Biochemist: The target is FliS, a flagellar export chaperone from Gammaproteobacteria, with this sequence: MLIAGAQDRIAEARGAMERQQVARQGELVGKAISIVDNLRVSLDHSKGGELAGNLGDLYDYMQRRLVEANATSDPAILAEVHGLLGTVREGWEAIPAEFRHSAT

The starting binder is a nanobody, numbered sequentially along its chain: QVQLVESGGGLVQAGGSLRLSCAASRSKFIIKVMGWYRQAPGKQRELVADIFSGGSPNYADSVKGRFTIARDNAKNTAYLQMNSLKPEDTAVYYCNALQTKPGAMMLWGQGTQVTVSS

Backbone model:
């Protein structure tokens, strides 16, 4: 699922960060950003209304935070975004499948 | 490939002002996030400010009220107005950008020295 895939890349990036593998860290954070961007662009604002708008803002925030996490090698920011994705994943799984915009 | 072209640094006395510019050249798409990080000698790189393509700015606490970030989407250019400069603002300032089209890429400028004398 896309959300779980983004969380996995973030966890791997935390590991690379702890080992000071800056190139690997950047690759993994970049992959996480790409997955979040796919989630963002898959939103259907015409059907989702205010919820789709708020979720889009949250995905934008996540991308901004991931850039900062990589730029500063700050694992706390990675943990923040990992947790936010977890929150979206929990809420997403509660929505009946016929109303979901993209797989997570 | 998109390149970040930086300008505007230099030497200034405490209390003075500088304006940094960063242009994303060769991009057909609006850059999603543009901003600045800074690194003083012996310190870790820290966020100064960034701004979304929709114009939503974000500032580090240490610069709020003194620095203003803005962007011109038609030129893919960001501007950092730095007022009331302090000696602790002395650092190399790096333009940073997040491109999401055609694919996700994090971009860095070469850095611009800002020196604030007391």

How does it sit?

Structural biologist: All structures and outcomes here are predicted, not measured. The nanobody lies against a helical surface. Its CDR1 residue Lys32 forms salt bridges with target Asp37 and Asp60, while Asp50, Phe52 and Ser56 in CDR2 gather around target Arg64. From CDR3, Leu98 and Met106 cover a hydrophobic patch around target Ile33 and Val67. Framework residues Tyr37, Leu47 and Trp108 meet the stretch from target Glu68 to Thr72. This is our first baseline, the design that mutations are made on and compared with.

Biochemist: What does M106W do?

Structural biologist: It is predicted to be very harmful. Met106 lies against target Val29, Ile33, Val67 and Asn70. Tryptophan keeps Val67 and Asn70 and hydrogen bonds to the backbone of target Gly26, but leaves Val29 and Ile33. The binder moves, and its Lys32 loses target Asp60 and Gln63. The rigid ring probably cannot settle where a flexible chain does.

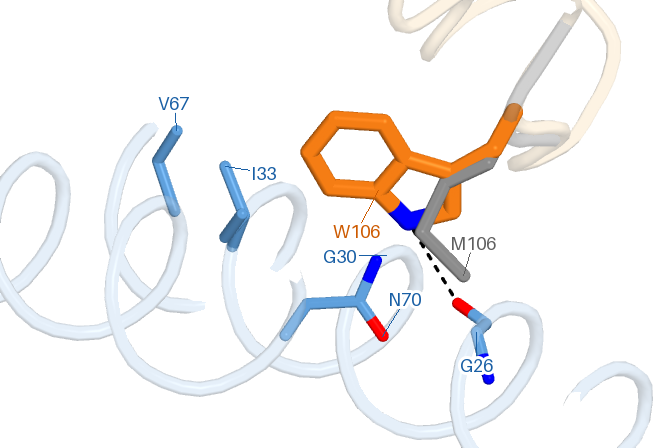
M106W beside target Gly26, Ile33, Val67 and Asn70, with the old side chain gray, the new one orange and target residues blue. The close-ups each come from a single predicted structure, whose polar contacts are dashed; the description keeps to bonds found in a majority of the models.

Biochemist: And I51P together with F52Q, in CDR2?

Structural biologist: That pair is also predicted to be very harmful. Position 51 only grazes target Arg64 either way. Phe52 rests against target Asp60 and Arg64, whereas glutamine just brushes Arg64, and binder Lys32 loses target Asp37 and Gln63. Proline may distort the backbone, but the two effects cannot be separated.

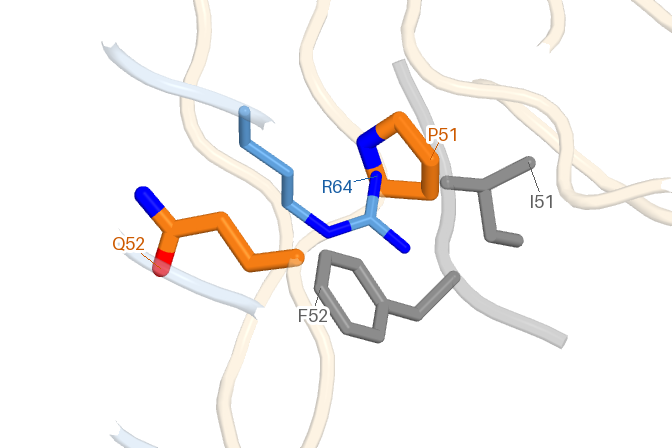
I51P and F52Q near target Arg64.

Biochemist: What about G54D?

Structural biologist: The prediction is that it is harmless, with no real gain. Neither glycine nor aspartate makes lasting contact with the target here, which probably explains the tolerance. The baseline keeps Gly54.

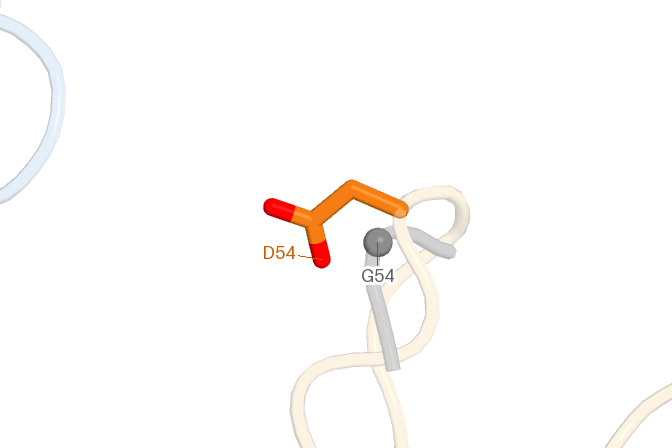
G54D, with no target residue near enough to show.

Biochemist: How does L98E fare?

Structural biologist: It is predicted to be severely harmful. Leu98 sits against target Ile33 and Val67, and with glutamate the complex can no longer be modelled reliably. A likely reason is the cost of taking a charge out of water and placing it against hydrocarbon side chains.

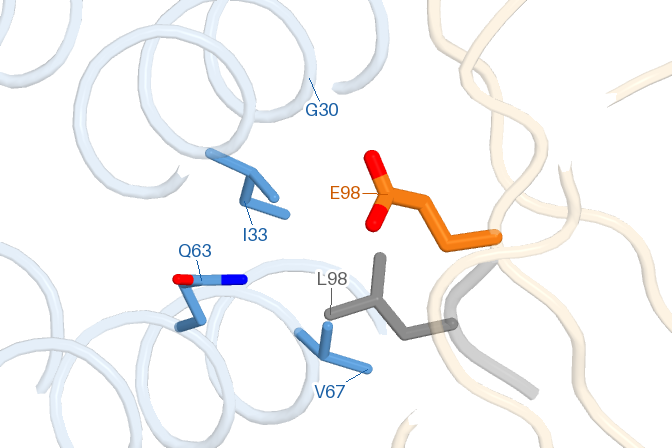
L98E with target Gly30, Ile33, Gln63 and Val67.

Biochemist: Suppose the design has S56R and L98F.

Structural biologist: Together they are predicted to be strongly harmful. Arg56 keeps the serine's backbone hydrogen bond to target Arg64 and adds a salt bridge to target Asp60, but brings positive charge near the target's Arg40 and Arg64. Phe98 retains target Ile33, trading Val67 for Val29 and Gly30. The binder is displaced, and its Lys32 loses target Asp60 and Gln63. Either mutation could be responsible.

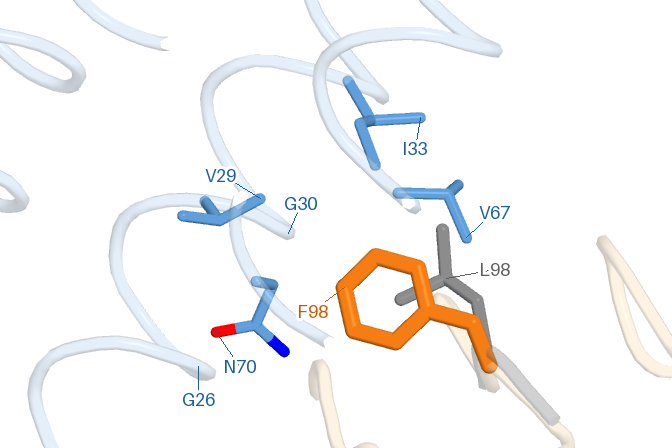
L98F with target Val29, Gly30, Ile33 and Val67.

Biochemist: And I51Q with M106H?

Structural biologist: This design's mutations are predicted to be very harmful. It has no dependable docked structure, so I cannot describe new contacts. Both replace hydrophobic side chains with more polar ones, one at the margin of target Arg64 and one on the hydrophobic patch. Their shares of the damage are unknown.

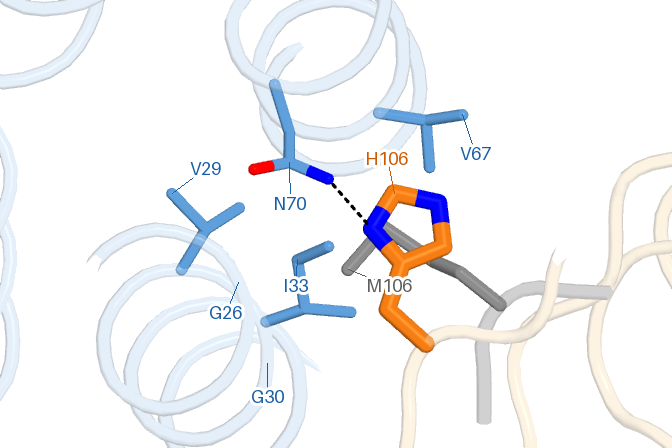
M106H with target Val29, Ile33, Val67 and Asn70.

Biochemist: What happens with I31M, in CDR1?

Structural biologist: It is predicted to be helpful, and Met31 joins the baseline. The contacts do not explain why. Neither side chain engages the target steadily, and binder Asp50 even loses some packing against target Arg64. An effect on loop shape is possible, but that is a guess.

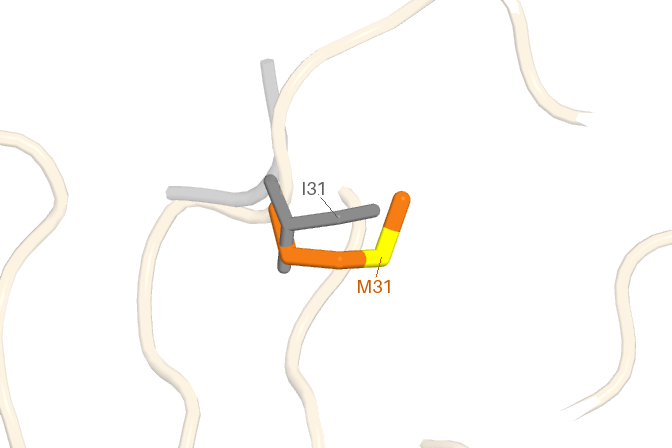
I31M, with no target residue within drawing range.

Biochemist: With Met31 in place, what does T100E do?

Structural biologist: That mutation is predicted to be highly harmful. Thr100, in CDR3, rests against target Asp37, and glutamate puts another negative charge beside that carboxylate. Repulsion plausibly contributes, as may the loss of threonine's fit. Binder Leu98 also leaves target Val67, and binder Lys32 loses its hydrogen bond to target Gln63.

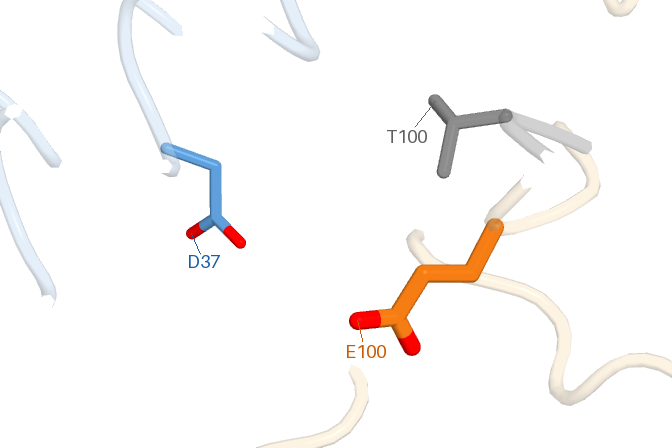
T100E next to target Asp37.

Biochemist: And I51L?

Structural biologist: Although it only swaps isomers, it is predicted to be very harmful. The faint contact with target Arg64 disappears and the binder repositions, with its Tyr37 leaving target Glu68 and Thr72 for Val67, and its Lys32 losing target Gln63. Ile51 hardly meets the target, so I infer that its shape supports the nanobody's own binding surface.

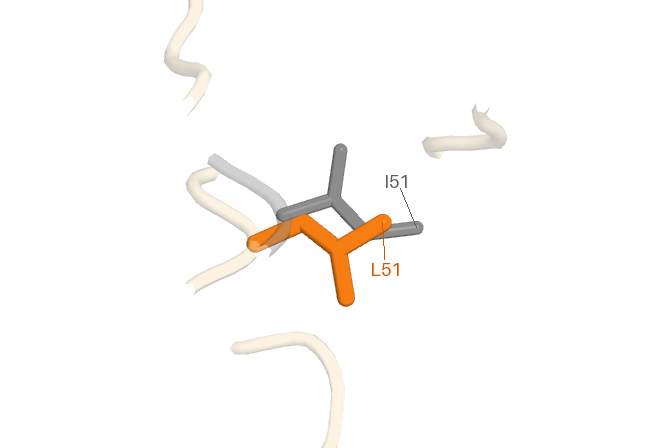
I51L, shown without any nearby target residue.

Biochemist: What about F52V?

Structural biologist: This one is predicted to be helpful, so the baseline now carries Met31 and Val52. Valine gives up the ring's packing against target Asp60 and only skims target Arg64. Those losses offer no explanation for the gain, but they show that the ring is dispensable in this setting.

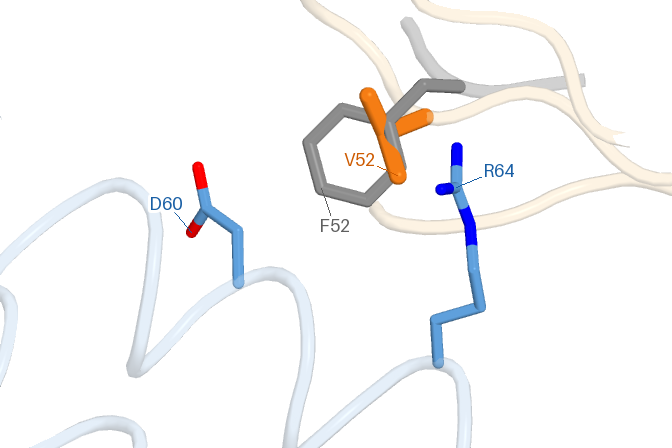
F52V with target Asp60 and Arg64.

Biochemist: How does V33L do on that baseline?

Structural biologist: It is predicted to be harmless, leaving things about level. Binder Val33 in CDR1 just reaches target Arg64, while the longer leucine lies against both Arg64 and target Val67. The extra contact brings no clear benefit, and Val33 stays.

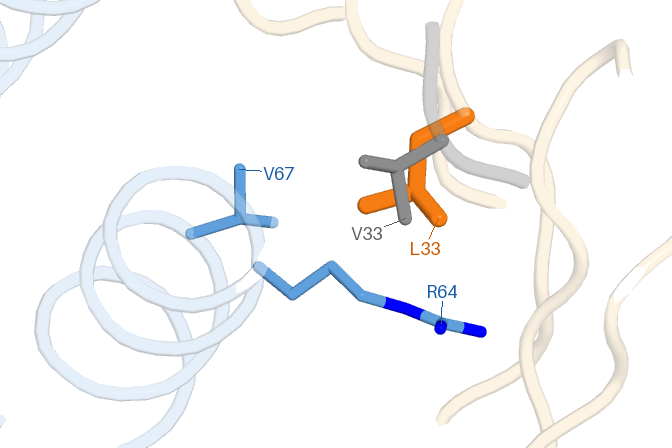
V33L with target Arg64 and Val67.

Biochemist: And K32L?

Structural biologist: It is predicted to be severely harmful. In this baseline, Lys32 forms a salt bridge with target Asp60 and a hydrogen bond with target Gln63. Leucine can only lean against Gln63. Removing the charge near target Arg40 evidently does not compensate, which suggests that the lysine's polar partners matter more than that repulsion.

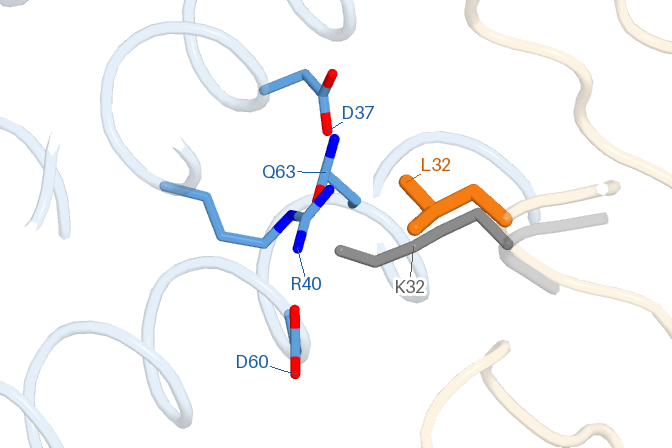
K32L among target Asp37, Arg40, Asp60 and Gln63.

Biochemist: What does M106N do?

Structural biologist: That too is predicted to be very harmful. Met106 now spans target Gly26, Val29, Ile33, Val67 and Asn70, whereas the short, polar asparagine keeps only a light touch on Val67 and Asn70. With the tryptophan result, this suggests that the site needs reach, hydrophobicity and flexibility together.

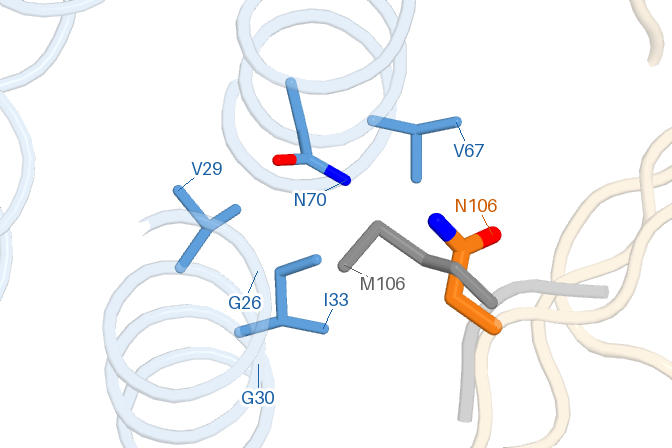
M106N with target Gly26, Val29, Ile33, Val67 and Asn70.

Biochemist: What if V33L is combined with V52F?

Structural biologist: The combination is predicted to be helpful and becomes the baseline. Binder Leu33 reaches target Arg64 and Val67, the restored Phe52 covers target Asp60 and Arg64, and binder Lys32 gains packing against target Gln63. Leucine made little difference alongside Val52, and phenylalanine was the poorer choice alongside Val33. The benefit therefore seems to depend on the pair, perhaps because they enclose the target's arginine together.

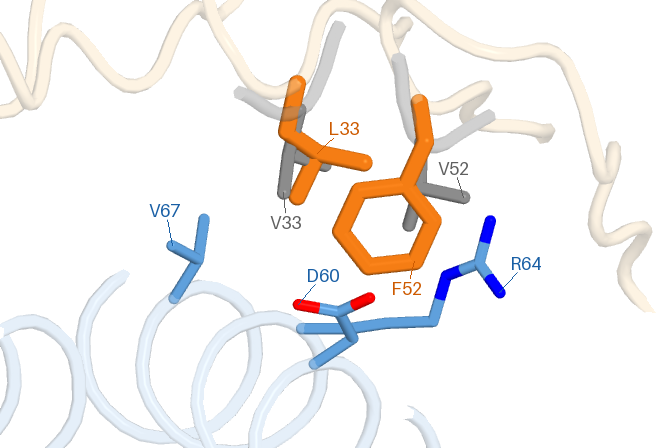
V33L and V52F around target Asp60, Arg64 and Val67.

Biochemist: And S56R on its own?

Structural biologist: It is predicted to be harmless but no better, so Ser56 remains. The backbone hydrogen bond to target Arg64 goes, the new arginine finds no stable partner, and binder Asp50 loses its salt bridge to that same target residue. This points toward L98F as the problem in the earlier pair, though the baseline has changed since.

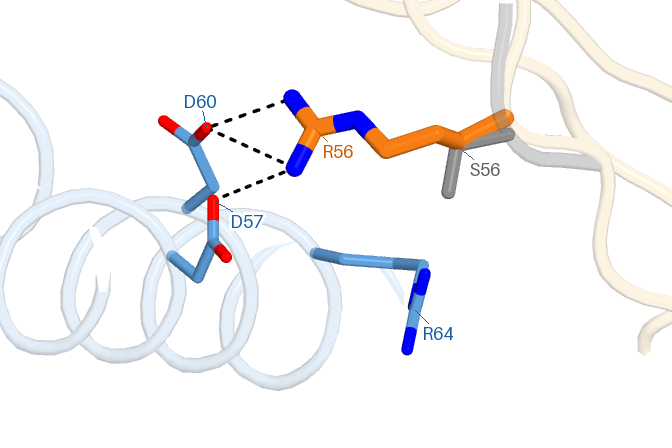
S56R near target Asp57, Asp60 and Arg64.

Biochemist: How about K32N with F52Y?

Structural biologist: They are predicted to be harmful, though less so than the other setbacks. Tyr52 keeps the ring's packing and adds hydrogen bonds to the backbone of target Asp60 and Arg64. Asn32 gives up the lysine's salt bridges to target Asp37 and Asp60 and its hold on Gln63, keeping only marginal contact with Asp37 and Arg40. Given K32L, I suspect the missing lysine, but tyrosine's own effect is not isolated.

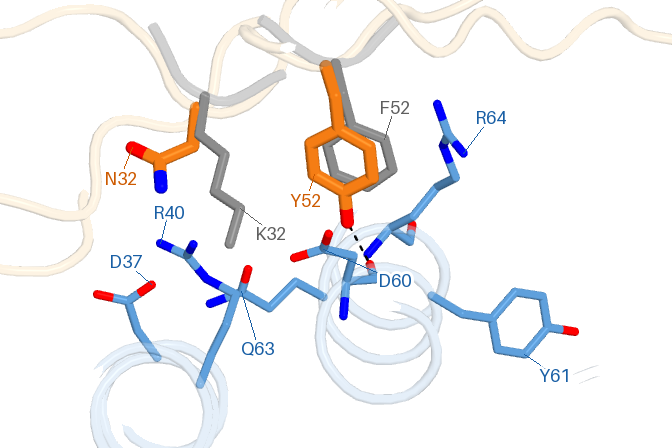
K32N and F52Y with target Asp37, Arg40, Asp60, Gln63 and Arg64.

Biochemist: And T100N?

Structural biologist: It is predicted to be strongly harmful. Asparagine loses threonine's contact with target Asp37, and a new backbone hydrogen bond from binder Ala104 to target Ser34 does not make up for it. Since a neutral replacement fares badly as well as glutamate, charge is unlikely to be the whole story. Threonine's compact, branched shape probably matters.

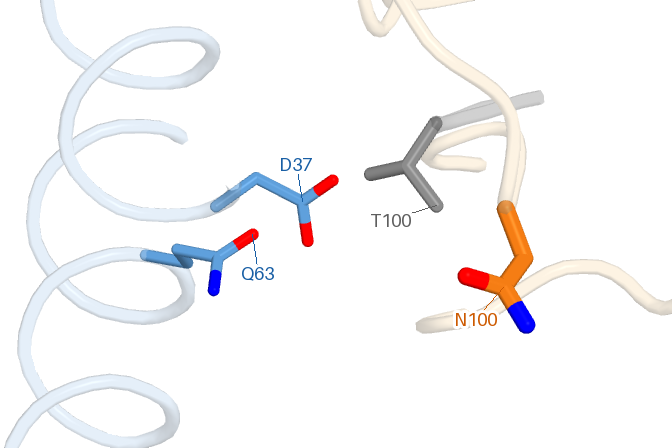
T100N near target Asp37 and Gln63.

Biochemist: Which design comes out best overall?

Structural biologist: The one carrying I31M and V33L, with Phe52 back as it began. It is predicted to be far better than the start, and its interface is modelled with confidence. Its sequence is: QVQLVESGGGLVQAGGSLRLSCAASRSKFIMKLMGWYRQAPGKQRELVADIFSGGSPNYADSVKGRFTIARDNAKNTAYLQMNSLKPEDTAVYYCNALQTKPGAMMLWGQGTQVTVSS

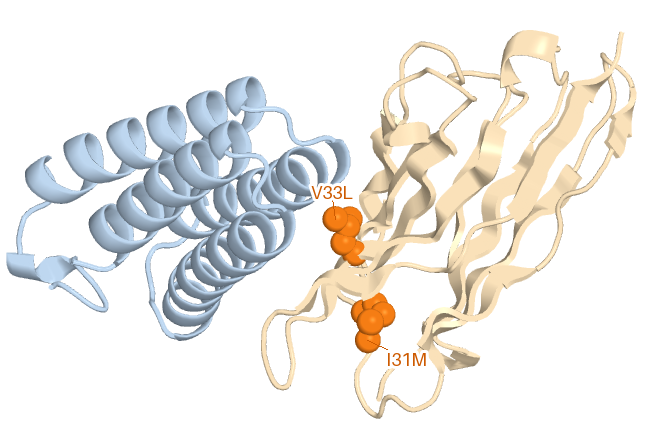
The whole final complex, with the target pale blue, the binder pale orange and side chains that differ from the start as orange spheres.

Biochemist: So what does this target want from a binder?

Structural biologist: The predictions favor a lysine at binder position 32, reaching target Asp37, Asp60 and Gln63, and a threonine at 100 against target Asp37. On the hydrophobic patch around target Ile33 and Val67, they favor the nonaromatic chains of Leu98 and Met106. Around target Arg64, the best arrangement pairs binder Leu33 with Phe52, alongside the salt bridge from Asp50. Framework Tyr37, Leu47 and Trp108 complete the interface, though their alternatives are unexplored.

At the edges, Met31 is favored for reasons the contacts leave open, Ile51 is best kept, and positions 54 and 56 show some tolerance. The predictions argue against polar or bulky side chains on the hydrophobic patch, against glutamate or asparagine at 100, and against giving up Lys32. Added contacts alone are a poor guide, and binder positions 33 and 52 are best chosen together.